The target is an ABM domain-containing protein.

Target sequence: MIRINTNGTEAWMIVAIGRFYLRADNISHFEAAWLRVCPLFTNKPGYRGHRLGPQCEDEGCYVLEVEWDSLDAQSAFMMHGDFQTFLHALWPYFSADPDLYHFEPLAQPSRFPAI

Starting nanobody (VHH), numbered sequentially along the chain: QVQLQESGGGLVQPGGSLRLSCAASGFTFGNAYDSWVRQAPGEGREWVSTINVDSGSTYYADSVEGRFTIARDNVKNTLYLLMDSLKSDDTAVYYCARITFDGGTIMRFYWGQGTQVTVSS

All structures and effects described here are a model's predictions, plausible but untested by experiment.

## Variant 1

The mutations are Y33F, G104T and T105N. The binder's Y33, in CDR1, hydrogen-bonds to the backbone of target M78 and rests on Q84. In CDR3, G104 grazes target S75 and M78, while T105 contacts target L71.

These mutations may render the binder less potent than its parent, the starting design. The model cannot place the variant reliably. Losing the tyrosine's hydrogen-bonding hydroxyl is one possible cause.

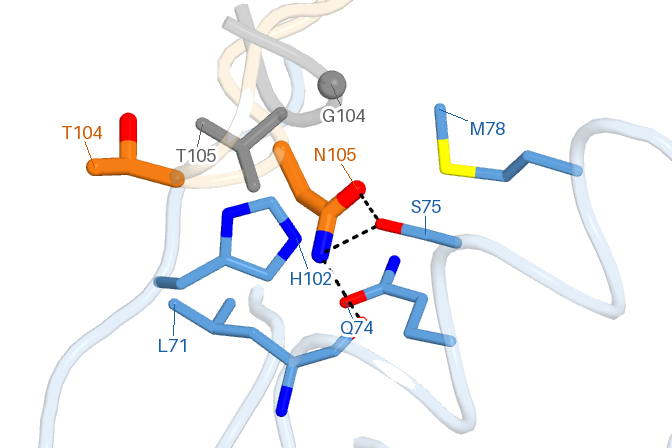
T105N and G104T near target L71, S75 and M78, with old side chains gray, new ones orange and target residues blue. Only one of the repeated predictions is pictured each time, with dashes for its possible hydrogen bonds; the description keeps to bonds found in a majority of the models.

## Variant 2

N52S shortens a CDR2 residue that brushes target M79, and G104F adds a ring beside target S75 and M78.

The variant shows much poorer predicted binding. Its position is uncertain, but phenylalanine may be hard to accommodate in this version of the loop.

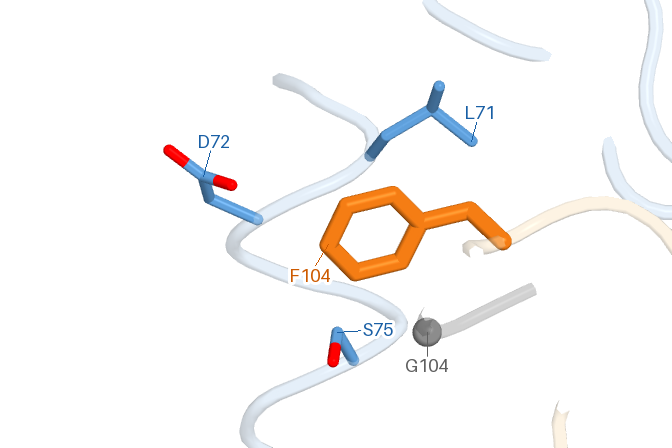
G104F laid onto the parent's pose, beside target L71, D72 and S75.

## Variant 3

G104E puts an acid at the glycine near target S75 and M78. M107G removes the CDR3 side chain lying against target L100.

Under this variant, interaction is expected to be strongly disfavoured. No reliable pose emerges. Giving up a hydrophobic contact while adding charge near a largely nonpolar patch could cost twice.

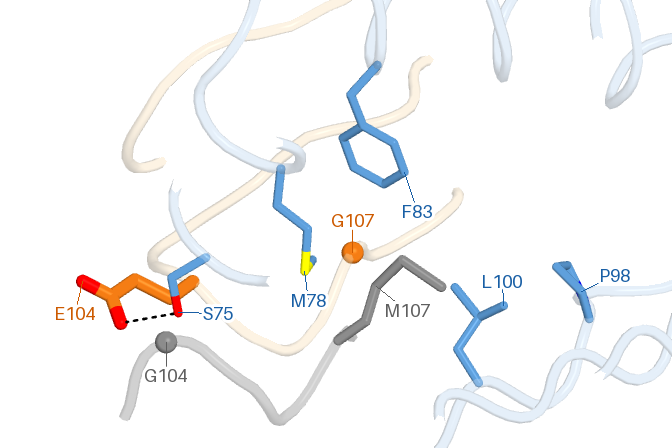
G104E and M107G with target S75, M78, F83, P98 and L100.

## Variant 4

Y33F and M107G alter the residues touching target M78, Q84 and L100, while G104L enlarges the glycine near target S75.

If the binder takes on all three, engagement is predicted to be severely impaired. New contacts are unresolved. Both M107G variants fare badly, suggesting that the methionine's packing matters, although neither isolates it.

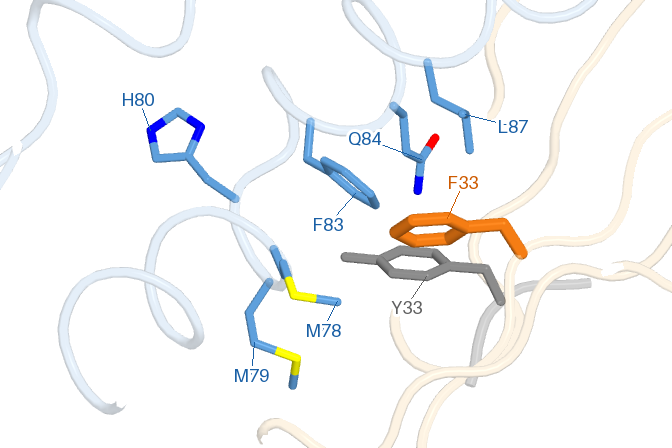
Y33F among target M78, M79, F83 and Q84.

## Variant 5

Y59L replaces a CDR2 ring resting on target Q84. F109K replaces a CDR3 ring set against target W91, D97 and P98.

The pair may render the binder far less potent than the parent, and the model finds no convincing pose. Lysine could in principle pair with target D97, but it probably substitutes poorly for a flat ring against tryptophan and proline.

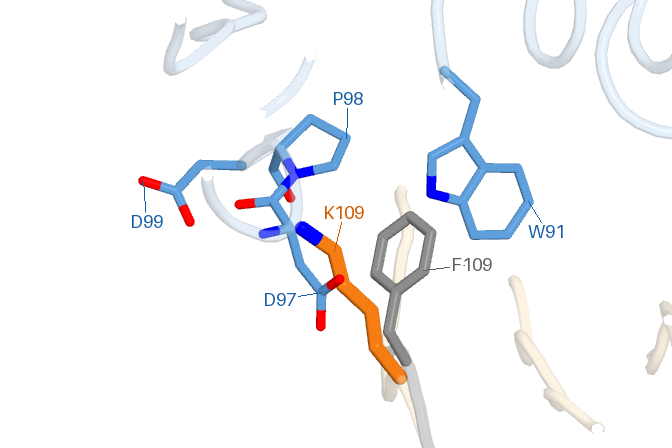
F109K laid onto the parent's pose, with target W91, D97, P98 and D99.

## Variant 6

N52W enlarges the residue skimming target M79, and F109I changes the ring at target W91, D97 and P98.

This variant shows much poorer computed binding. Without a dependable pose, I can only suggest that hydrophobicity alone is insufficient at binder position 109, or that the new tryptophan fits badly.

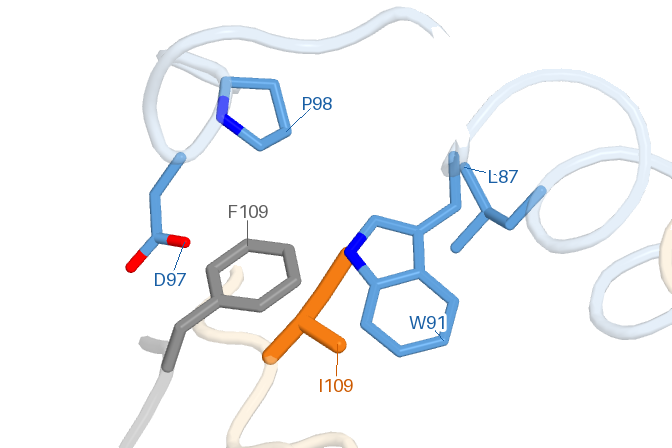
F109I with target L87, W91, D97 and P98.

## Variant 7

T50N changes a CDR2 threonine that hydrogen-bonds to target Q84 and H88. F109Y adds a hydroxyl to the ring against target W91.

Interaction is predicted to be disfavoured, with no clear placement. Asparagine may miss the threonine's bonding geometry. The setback is smaller than in the preceding F109 variants, perhaps because tyrosine retains the ring.

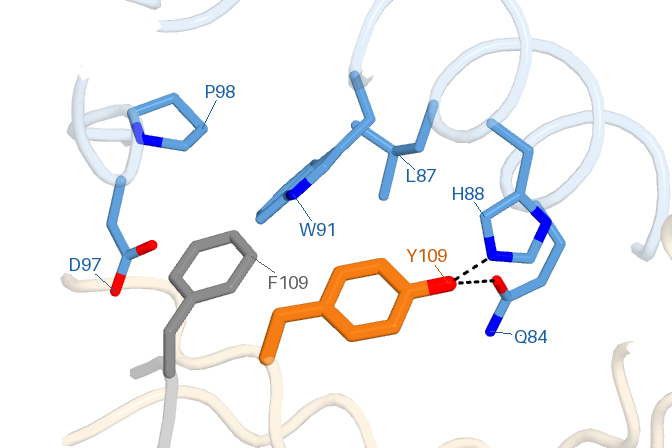
F109Y with target H88, W91, D97 and P98.

## Variant 8

T50N again changes the partner of target Q84 and H88, now with F109E at the contact with target W91, D97 and P98.

If the binder takes on this pair, its modelled engagement is greatly impaired. The pose is uncertain, but the only difference from variant 7 is glutamate in place of tyrosine. It likely sacrifices ring packing and repels target D97.

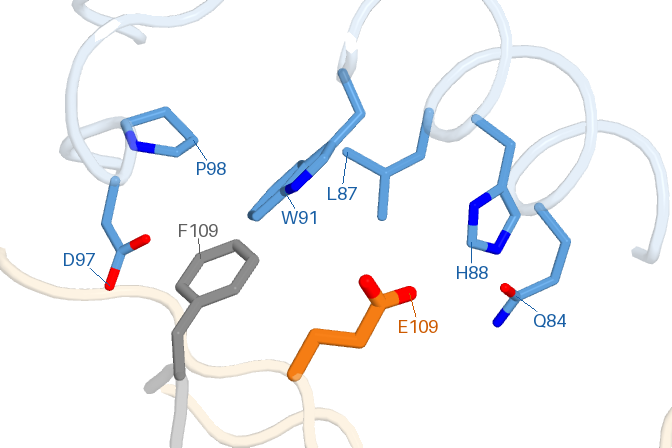
F109E with target H88, W91, D97 and P98.

## Variant 9

G104L adds a branched side chain near target S75 and M78, and F109Y modifies the ring on target W91.

Together they are predicted to render the binder far less potent. There are no trustworthy contacts to explain this, but keeping a ring at binder position 109 evidently guarantees little.

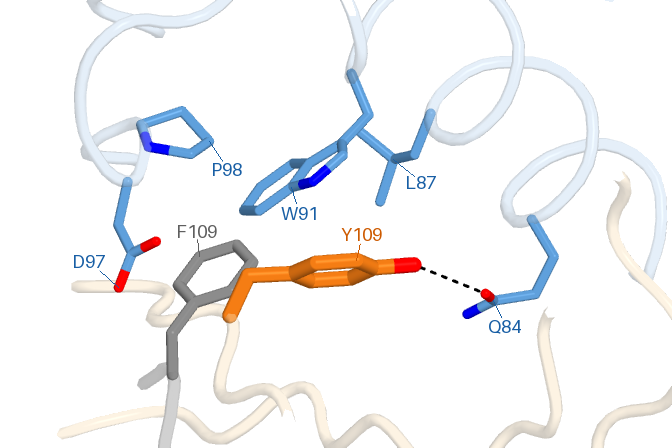
F109Y beside target Q84, L87, W91, D97 and P98.

## Variant 10

Y33N and Y59S shrink two tyrosines that lean on target Q84. The first also bonds to the backbone of target M78.

The variant shows poorer predicted binding and no settled pose. Small polar residues probably cannot cover the surface those rings reach.

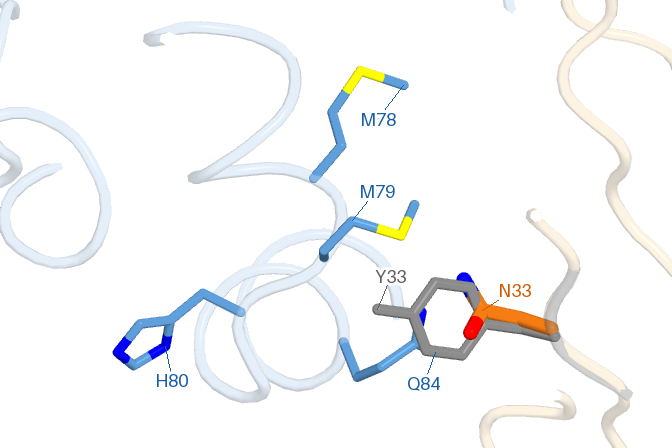
Y33N laid onto the parent's pose, near target M78, M79, H80 and Q84.

## Variant 11

T105R puts a long cation where threonine meets target L71. F109P replaces the ring on target W91, D97 and P98.

Under this variant, interaction is expected to be heavily disfavoured. The geometry is unresolved, though proline could distort CDR3 as well as forfeit the aromatic contact.

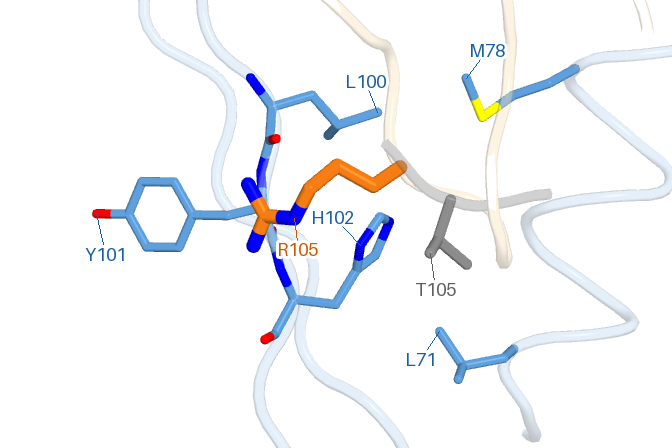
T105R laid onto the parent's pose, with target L71, M78, L100 and H102.

## Variant 12

F101R changes a CDR3 ring nestled against target M78, M79 and F83. T105L changes the neighbour of target L71.

With both mutations, engagement is predicted to be badly impaired. No pose is reliable, but placing arginine's charge among three hydrophobic residues is a plausible penalty.

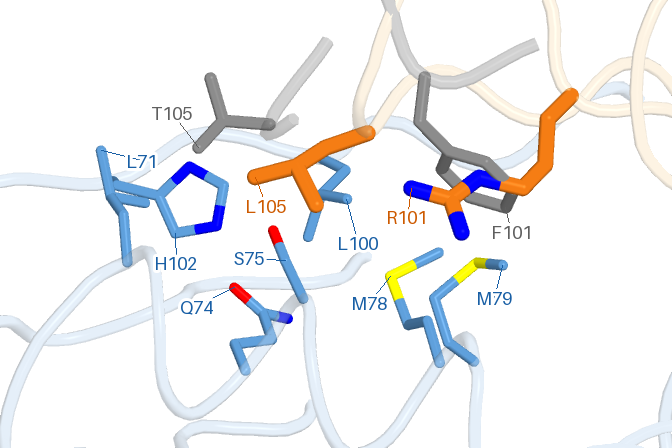
T105L and F101R with target L71, M78, M79 and H102.

## Variant 13

F101I and T105V revisit those sites, the ring on target M78, M79 and F83 and the threonine on target L71.

In the model, they render the binder more potent than the parent. I101 keeps target M78 and F83, while V105 touches target L71 and H102. Binder N31 picks up target M79 and binder M107 reaches target F83, although binder Y59 leaves target Q84.

Compact nonpolar side chains seem to suit this patch, but neither mutation can be credited alone. This variant becomes the parent.

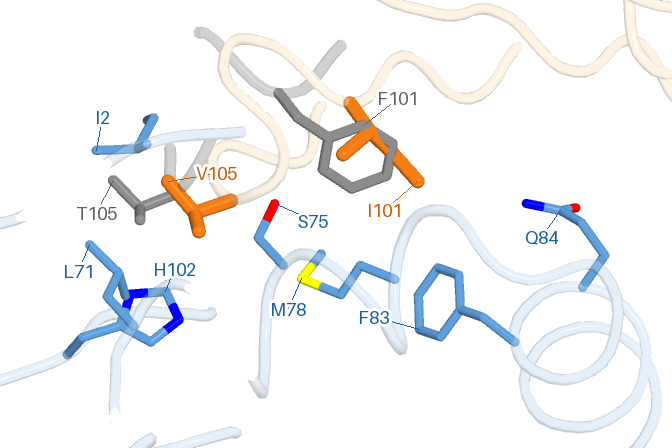
T105V and F101I with target L71, M78, F83 and H102.

## Variant 14

I99R replaces a CDR3 contact with target W91, and G104L replaces the glycine grazing target S75 and M78. V105T restores threonine where valine touches target L71 and H102.

The variant shows better predicted binding, and the pose shifts. R99 hydrogen-bonds to target Q84 and lies against L87. L104 spreads across target L71, S75, M78 and H102, while T105 moves to target L100.

Binder Y33 gains a hydrogen bond to target Q84, and framework V37 meets target P92. On the debit side, framework R45 approaches the like-charged target R23, and binder N31, I101 and M107 lose target M79, M78 and F83, respectively.

Leucine plausibly takes over the hydrophobic patch while arginine adds a polar anchor. G104L also appears in variants 4 and 9, so its value probably depends on the accompanying residues and pose. All three mutations carry forward, along with F101I.

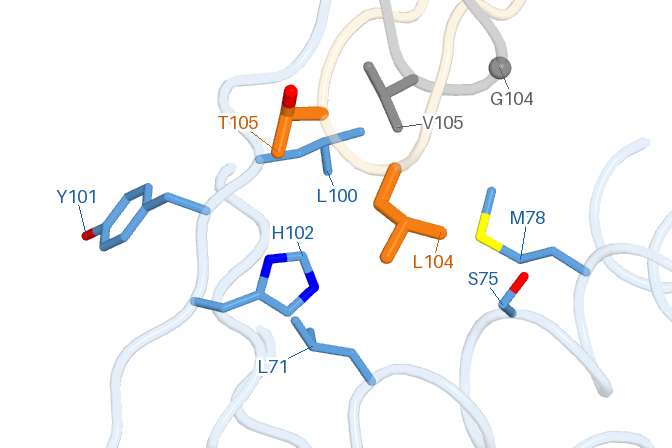
G104L and V105T with target L71, S75, M78, L100 and H102, the old binder laid onto the new pose.

## Variant 15

S35T adds a methyl to a CDR1 serine touching target W91. G103L enlarges a CDR3 glycine that just reaches target M78.

Interaction is predicted to be strongly disfavoured, leaving no credible pose. Threonine may crowd the tryptophan, or the loop may need glycine's flexibility.

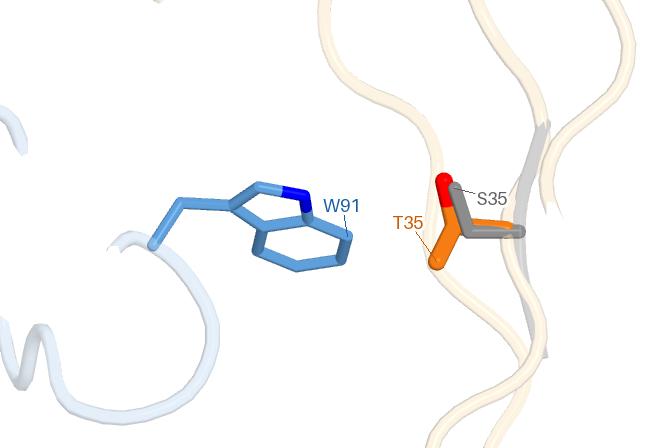
S35T laid onto the parent's pose, beside target W91.

## Variant 16

R108L removes a CDR3 arginine lying against target D97. F109H changes the residue that contacts target W91, F94 and P98 and makes a backbone hydrogen bond to D97.

If the binder takes on both, engagement is expected to be severely impaired. New contacts are uncertain. Likely costs are the lost positive charge beside an aspartate and a more polar ring on a hydrophobic surface.

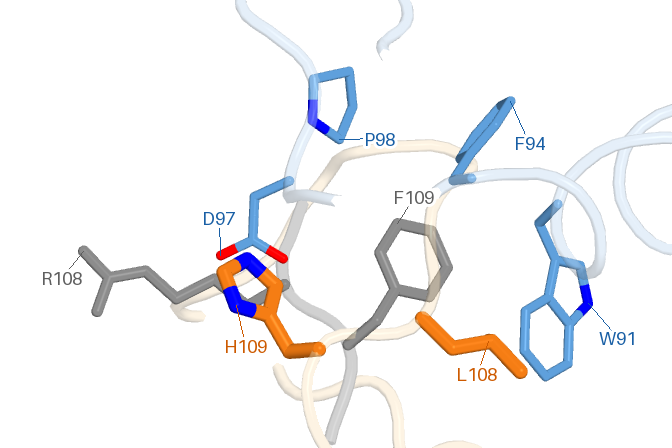
F109H and R108L laid onto the parent's pose, with target W91, F94, D97 and P98.

## Variant 17

Y59W enlarges a ring that now rests on target Q84 and H88. L104F changes the leucine on target L71, S75, M78 and H102, and F109L changes the ring on target W91, F94 and P98.

These may render the binder far less potent than the parent, and the model cannot place it securely. All three replacements are hydrophobic, which suggests that shape matters here too.

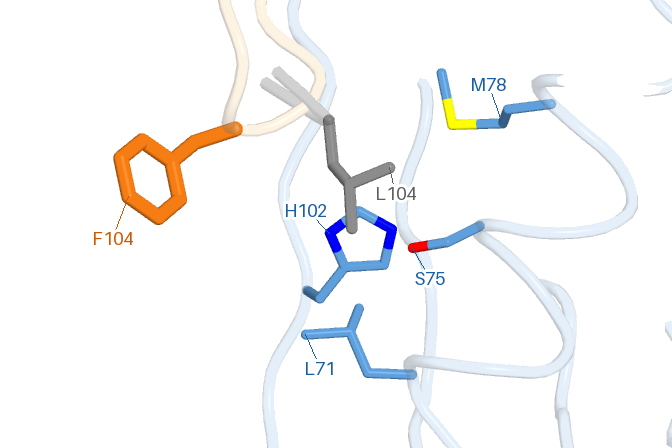
L104F with target L71, S75, M78 and H102.

## Variant 18

N31R in CDR1 and T100V in CDR3 change residues that have no consistent target contact in the parent.

The variant shows better predicted binding, and both mutations are kept. R31 lies against target M79, presumably helped by its longer reach. V100 still makes no stable contact, so any contribution from it is unexplained.

Binder R99 gains a hydrogen bond to target H88 and trades packing on L87 for W91. Binder F109 adds packing against target D97, while binder R45 loses a backbone hydrogen bond to target N26.

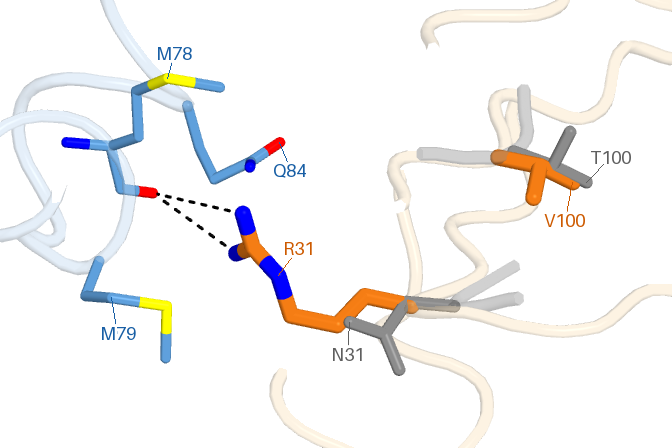
N31R and T100V with target M78, M79 and Q84.

## The resulting design

Variant 18 is the best overall, carrying N31R, I99R, T100V, F101I and G104L. It is predicted to bind far better than the start, with moderate confidence in the modelled interface.

Final sequence: QVQLQESGGGLVQPGGSLRLSCAASGFTFGRAYDSWVRQAPGEGREWVSTINVDSGSTYYADSVEGRFTIARDNVKNTLYLLMDSLKSDDTAVYYCARRVIDGLTIMRFYWGQGTQVTVSS

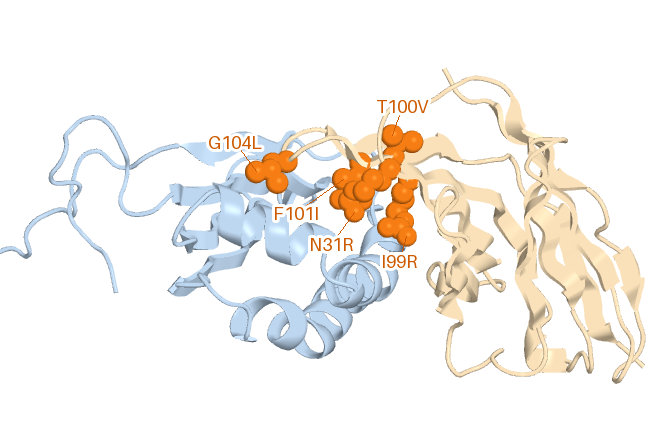
The final complex, with the target pale blue, the binder pale orange and side chains differing from the start as orange spheres.

## What the target wants

The predictions favour hydrophobic coverage of two patches. Around target W91 and P98, keep binder F109, with S35, V37, A97 and W111 also surrounding the tryptophan and M107 covering target L87, P98 and L100. At target L71, S75, M78 and H102, leucine at binder position 104 suits the final pose.

They also favour polar partners for target Q84 and H88. Binder R99 hydrogen-bonds to both and T50 to the histidine, with the aromatic Y33, W47 and Y59 packed alongside. Binder R108 forms a salt bridge with target D97, and the long R31 reaches target M79.

The modelled results argue against replacing binder F109, stripping M107 to glycine, shrinking Y33 and Y59, or putting charge at positions 101 and 104. Every variant changes several residues, so these preferences are best read as applying to combinations.